Student: The target is a bacterial acylphosphatase: MSETRYFRVSGTVQGVGFRVATQQTARRLSLAGWVRNRADGDVELVAAGKPRALDELTDWLHAGPAAARVTHVAVETGAPASSPDLADPFAVI

The starting nanobody, numbered sequentially, is: QVQLQESGGGLVQAGGSLRLSCAASGNSYDLYYMGWYRQAPGKEREFVAAIFMYGTTDYADSVKGRFTISRDNAKNTVYLQMNSLKPEDTAVYYCASGRGKYWGQGTQVTVSS

Tutor: All structures, gains, losses and neutral effects here are computational estimates, not measurements.

Student: Are the binder replacements Tyr32Leu, Phe52Leu and Arg99Ser bad news for binding?

Tutor: Yes, predicted binding suffers. They alter all three binding loops, but neither design has a reliable pose to explain why. The start remains the incumbent.

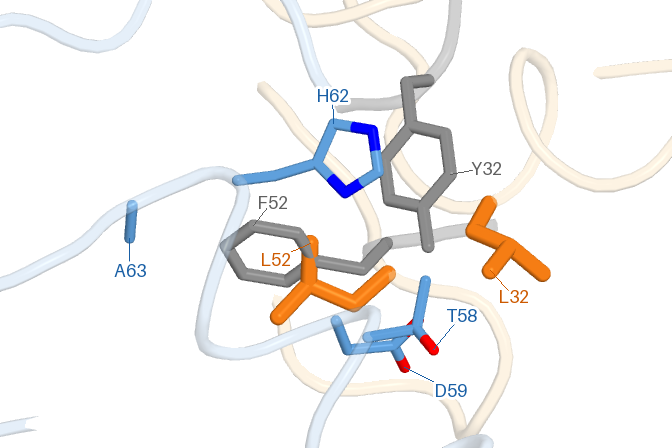
Phe52Leu and Tyr32Leu near target Asp59 and His62, with old side chains gray, new ones orange and target residues blue. Each close-up shows one of several predicted models, with close polar atoms joined by dashes; the text follows the consensus of the predictions, so the two can differ.

Student: Consider Arg99Lys. Does it raise, lower or preserve binding?

Tutor: It raises predicted binding and becomes the incumbent. CDR3 keeps its positive charge, and a credible pose emerges, with Lys99 hydrogen-bonding to the backbone of target His62. Lysine's smaller tip may fit better there.

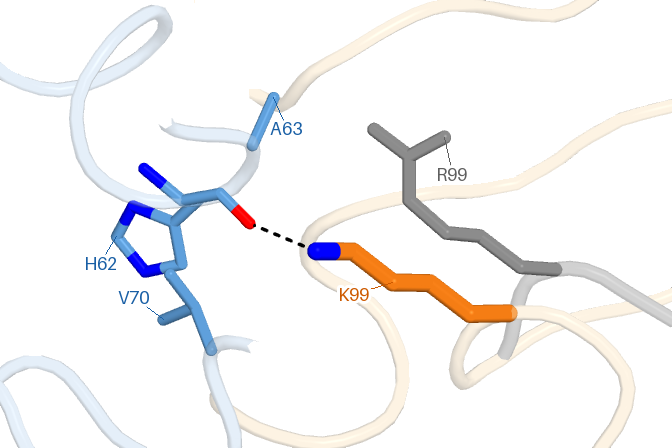
Arg99Lys with target His62, Ala63 and Val70.

Student: Identify the impact of Phe52Gly with Met53Phe.

Tutor: Computed binding strength decreases, and the pose becomes uncertain. In CDR2, Phe52 rests against target Asp59, His62 and Ala63, while Met53 only grazes Asp59. Losing that ring may matter, though either replacement could contribute.

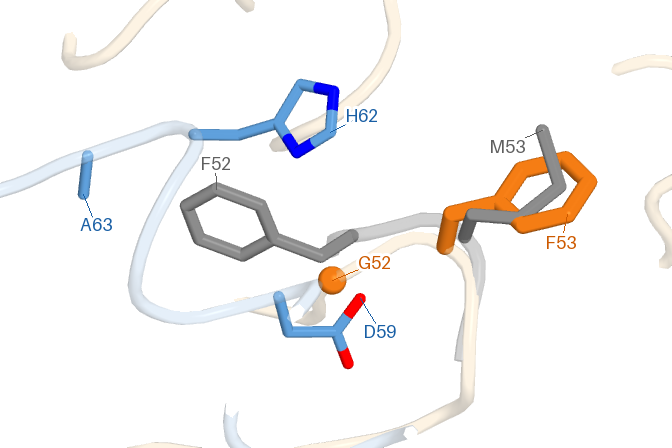
Phe52Gly and Met53Phe with target Asp59, His62 and Ala63.

Student: Are Tyr29Asp, Tyr32Gly and Tyr54Trp bad news?

Tutor: Yes, predicted binding suffers greatly. The incumbent's CDR1 tyrosines, Tyr29 and Tyr32, both contact target His62, while Tyr54 lies along the helix at Asp55, Thr58 and Asp59. Removing two rings and enlarging another plausibly spoils that fit.

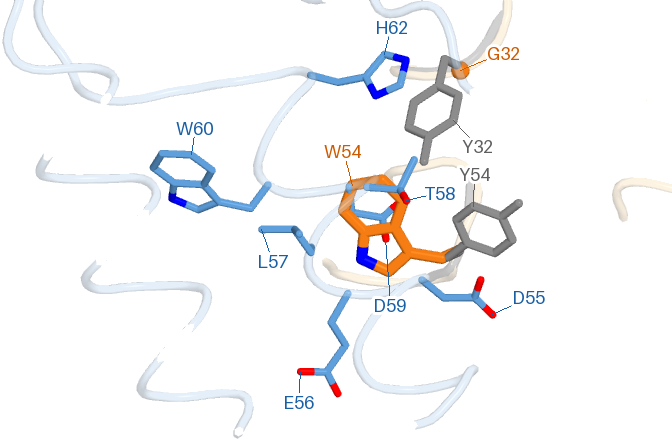
Tyr54Trp and Tyr32Gly overlaid on the earlier pose, near target Asp55, Asp59 and His62.

Student: Consider Phe52His with Tyr54His. Does binding rise, fall or hold?

Tutor: It falls sharply in the prediction, leaving no dependable pose. Both original rings lie against the target helix, and smaller, more polar histidines may cover it poorly.

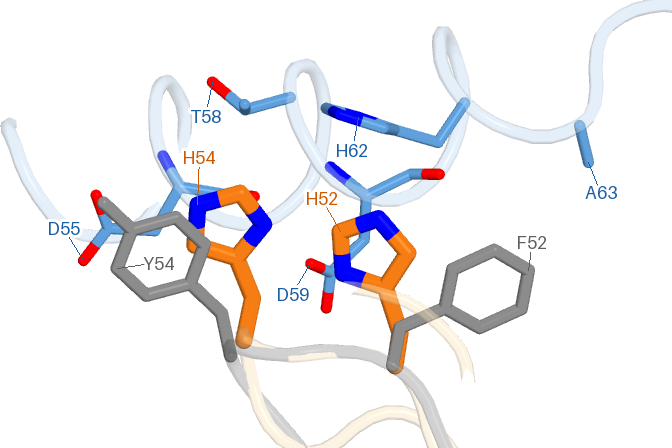
Phe52His and Tyr54His overlaid on the earlier pose, near target Asp55, Asp59 and His62.

Student: What is the impact of Tyr29Glu, Tyr32His and Tyr54Trp?

Tutor: Modelled binding decreases greatly. Tyr29 hydrogen-bonds to the backbone of target Thr71 and His72, and Tyr32 to Asp59. Those bonds may be lost, but the candidate's placement is too uncertain to tell.

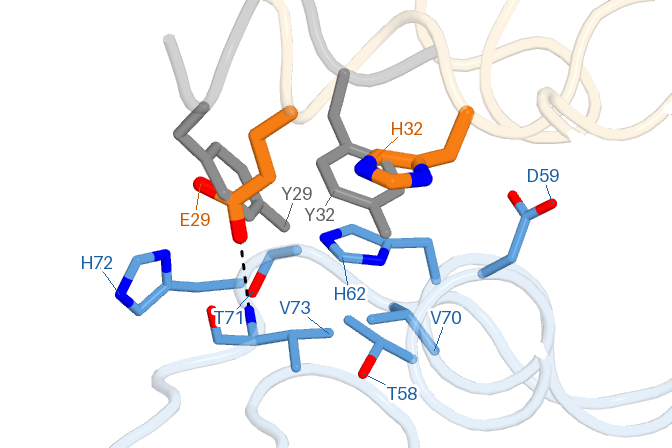
Tyr29Glu and Tyr32His with target Asp59, Thr71 and His72.

Student: Is Tyr29His with Gly55Arg bad news?

Tutor: No, the prediction is about neutral, so the incumbent stays. His29 touches and hydrogen-bonds to target His72, giving up tyrosine's broader contacts. Arg55 only brushes Asp59, without glycine's backbone hydrogen bond. The contacts don't explain why this costs so little.

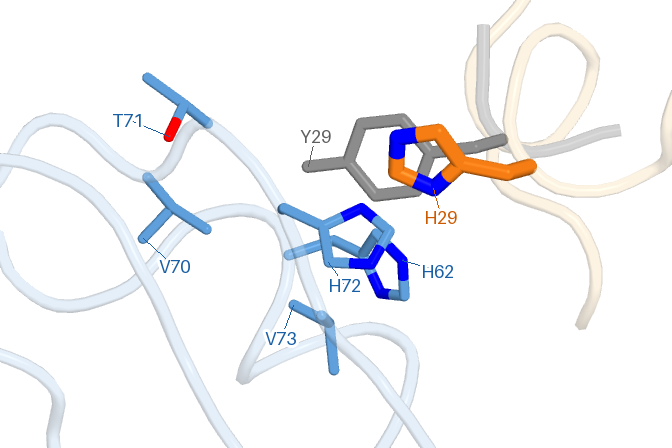
Tyr29His with target His62, Thr71 and His72.

Student: Consider Phe52Gly alone. Does it raise, lower or preserve binding?

Tutor: It lowers expected binding and unsettles the pose. Glycine has no side chain to lay against target Asp59, His62 and Ala63, suggesting that this incumbent relies on the ring.

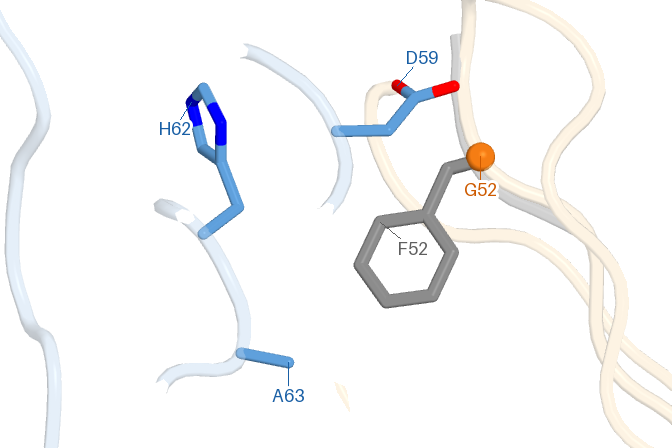
Phe52Gly with target Asp59, His62 and Ala63.

Student: Identify the impact of Tyr32His with Thr56Tyr.

Tutor: Predicted binding decreases, with no clear pose. Tyr32 and Thr56 both hydrogen-bond to target Asp59, the threonine through backbone and side chain. A bulky tyrosine probably cannot mimic that, although histidine may share the blame.

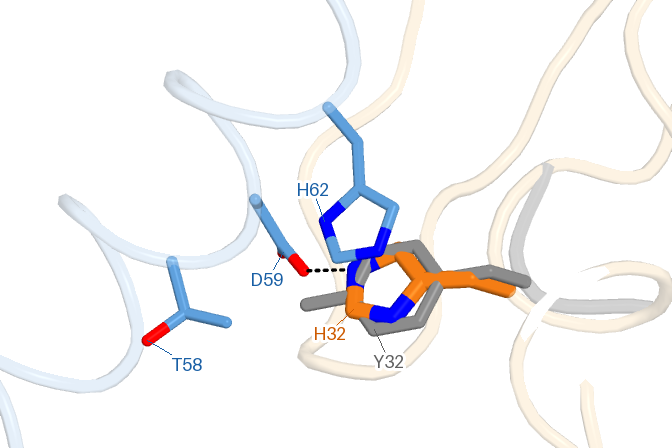
Tyr32His with target Thr58, Asp59 and His62.

Student: Are Tyr32Arg, Phe52Val and Gly55Ser bad news?

Tutor: Yes, computed binding suffers badly, and the pose is unresolved. All three original residues meet target Asp59. Arginine offers a complementary charge, but apparently not enough to offset the reshaping around it.

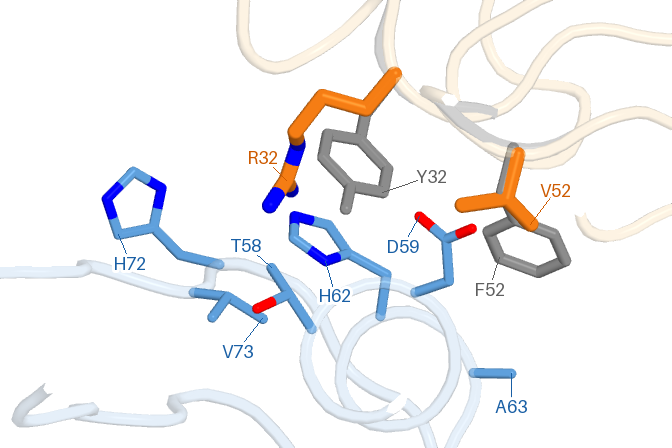
Tyr32Arg and Phe52Val overlaid on the earlier pose, near target Asp59 and His62.

Student: Consider Phe52Asn with Tyr54His. Does binding rise, fall or hold?

Tutor: Predicted binding falls steeply. Again, smaller polar groups replace the rings covering the helix around target Asp59. Poorer packing is plausible, though no trustworthy pose confirms it.

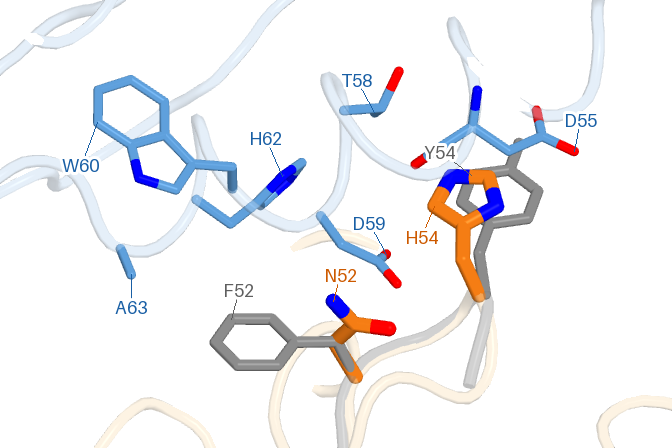
Tyr54His and Phe52Asn overlaid on the earlier pose, near target Asp55, Asp59 and Ala63.

Student: What is the impact of Tyr32His with Phe52Glu?

Tutor: Modelled binding decreases greatly, without a settled pose. Both original rings contact target Asp59 and His62, and glutamate would put a negative charge near that aspartate, possibly repelling it.

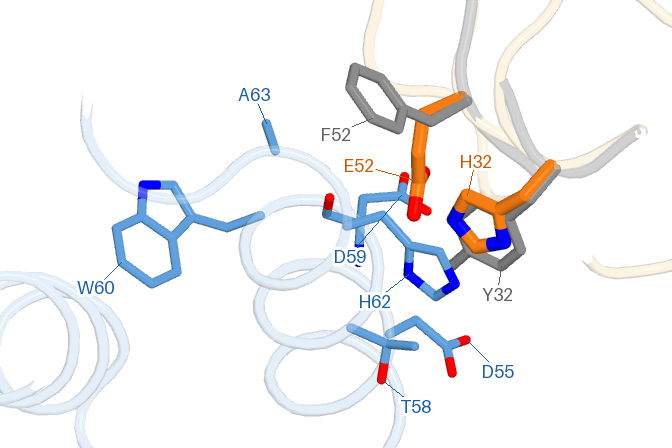
Tyr32His and Phe52Glu overlaid on the earlier pose, near target Asp59 and His62.

Student: Are Tyr32His, Phe52Gly and Asp58Asn bad news?

Tutor: No, good news: predicted binding rises greatly, making this the incumbent. His32 retains a hydrogen bond to target Asp59 and packing against His62. Gly52 scarcely reaches Asp59, and Asn58 has no lasting target contact. Elsewhere, binder Tyr33 gains packing against Ala63, Met53's backbone bonds to Asp59, Lys99 switches from His62's backbone to Ala63's, and Tyr29 leaves Thr71.

Since Phe52Gly alone is unfavorable, context matters. Smaller side chains may let the loops resettle, and removing the binder's Asp58 charge may ease approach to an acidic helix, but no replacement earns individual credit.

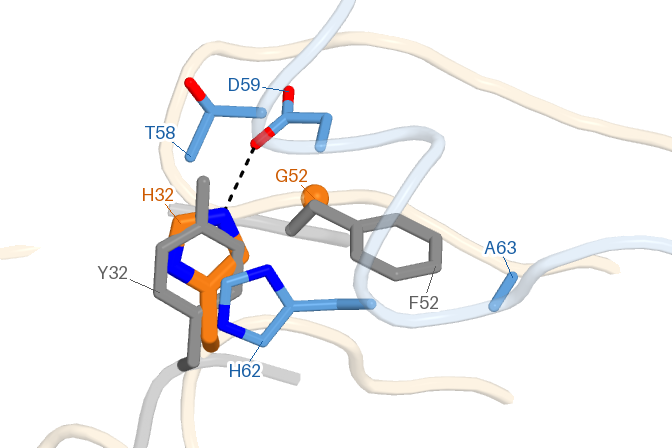
Tyr32His and Phe52Gly with target Asp59, His62 and Ala63.

Student: Consider His32Arg, Tyr33Arg and Gly55Leu. Do they raise, lower or preserve binding?

Tutor: They lower computed binding severely, leaving placement uncertain. His32 and Gly55's backbone bond to target Asp59, while Tyr33 covers Ala63. Long arginines and a leucine may crowd this arrangement.

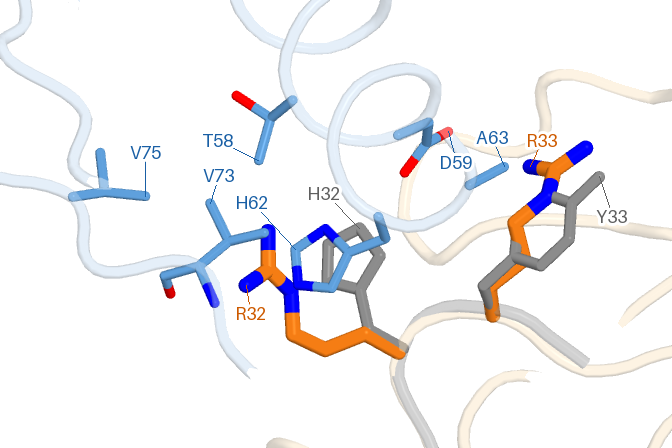
Tyr33Arg and His32Arg overlaid on the earlier pose, near target Asp59, His62 and Ala63.

Student: Identify the impact of Thr56Val.

Tutor: Predicted binding decreases. Valine keeps the packing against target Glu56 and Asp59, and the backbone bond to Asp59, but loses the side-chain hydrogen bond. Because it swaps a hydroxyl for a similarly sized methyl, that bond is the likely difference.

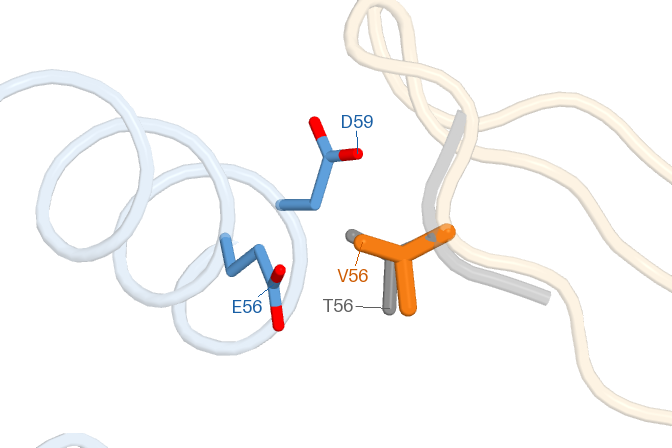
Thr56Val with target Glu56 and Asp59.

Student: Is Tyr29Asn bad news?

Tutor: No, modelled binding rises greatly, and this candidate becomes the incumbent. Asn29 still lies against target His72 and adds a hydrogen bond to Val73's backbone. Its short amide seems well suited to this strand's exposed backbone.

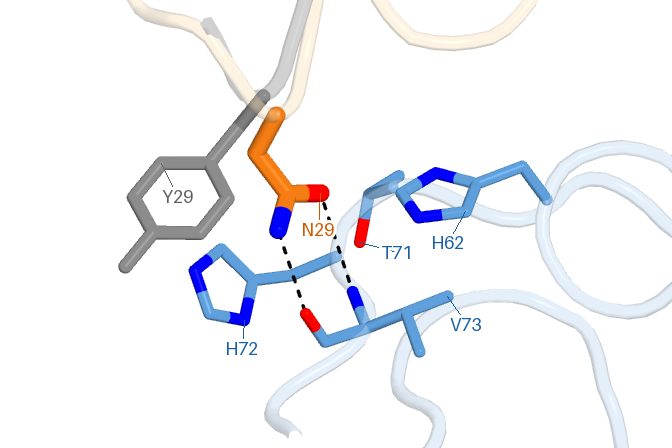
Tyr29Asn with target His72 and Val73.

Student: Consider Asn29Phe, His32Tyr and Lys99Phe. Does binding rise, fall or hold?

Tutor: Expected binding falls sharply, with no convincing pose. The incumbent's Lys99 bonds to the backbone of target Ala63, Pro65, Ala66 and Ala68, despite positive Arg69 nearby. Phenylalanine can supply neither those bonds nor Asn29's bond to Val73, which may explain the drop.

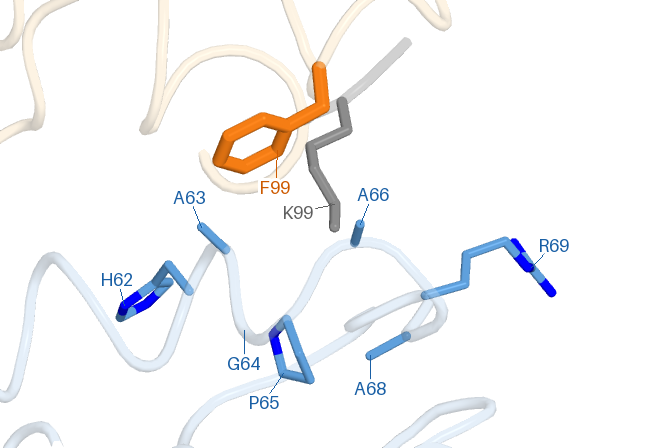
Lys99Phe with target Ala63, Pro65, Ala66, Ala68 and Arg69.

Student: What is the impact of just Asn29Phe and His32Tyr?

Tutor: Predicted binding decreases greatly even with lysine retained. Phe29 touches target His62, Val70, Thr71 and His72 but lacks the Val73 bond. Tyr32 bonds to Asp59 but loses histidine's bond to His62. Binder Tyr33 also leaves Ala63, and Lys99 releases Pro65 and Ala66. Broader packing apparently cannot replace that network.

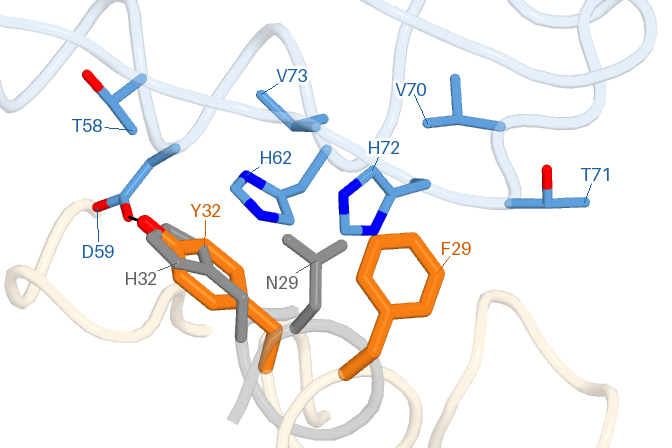
Asn29Phe and His32Tyr with target Asp59, His62, His72 and Val73.

Student: Is Met53Tyr with Lys101Arg bad news?

Tutor: No, computed binding rises, and both are kept. Tyr53 preserves the backbone bond to target Asp59. In CDR3, Lys101 only skims target Thr71, whereas Arg101 rests against it and bonds to its backbone. That suggests a reason, but neither replacement is tested alone.

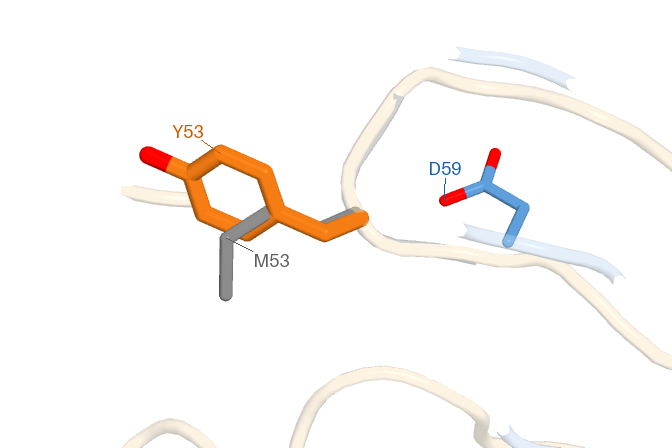
Met53Tyr with target Asp59.

Student: Which design is best overall?

Tutor: That last candidate, predicted to bind far better than the start. It carries Tyr29Asn, Tyr32His, Phe52Gly, Met53Tyr, Asp58Asn, Arg99Lys and Lys101Arg: QVQLQESGGGLVQAGGSLRLSCAASGNSNDLHYMGWYRQAPGKEREFVAAIGYYGTTNYADSVKGRFTISRDNAKNTVYLQMNSLKPEDTAVYYCASGKGRYWGQGTQVTVSS

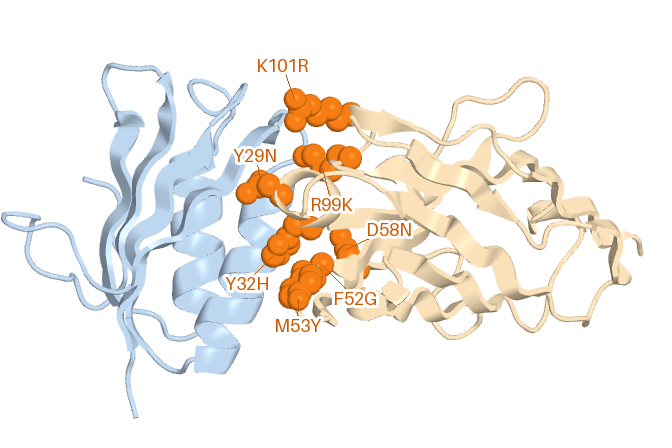
The final complex, with target pale blue, binder pale orange and side chains differing from the start as orange spheres.

Student: What does this target want from a binder?

Tutor: The predictions favor surrounding target Asp59 with hydrogen bonds from the backbone of binder residues 53 to 56, Thr56's hydroxyl and His32, which also bonds to target His62. Aromatic Tyr33 and Tyr54 supply packing against the helix.

They also favor side chains that bond to target backbone: a short amide at 29 for Val73, lysine at 99 for Ala63 and the following loop, and possibly arginine at 101 for Thr71. Glycine at 52 is favored only alongside His32 and Asn58 among these candidates.

They discourage removing Thr56's hydroxyl, putting large rings back at both 29 and 32, and the combinations that replace Tyr54 or add acidic residues at 29 or 52.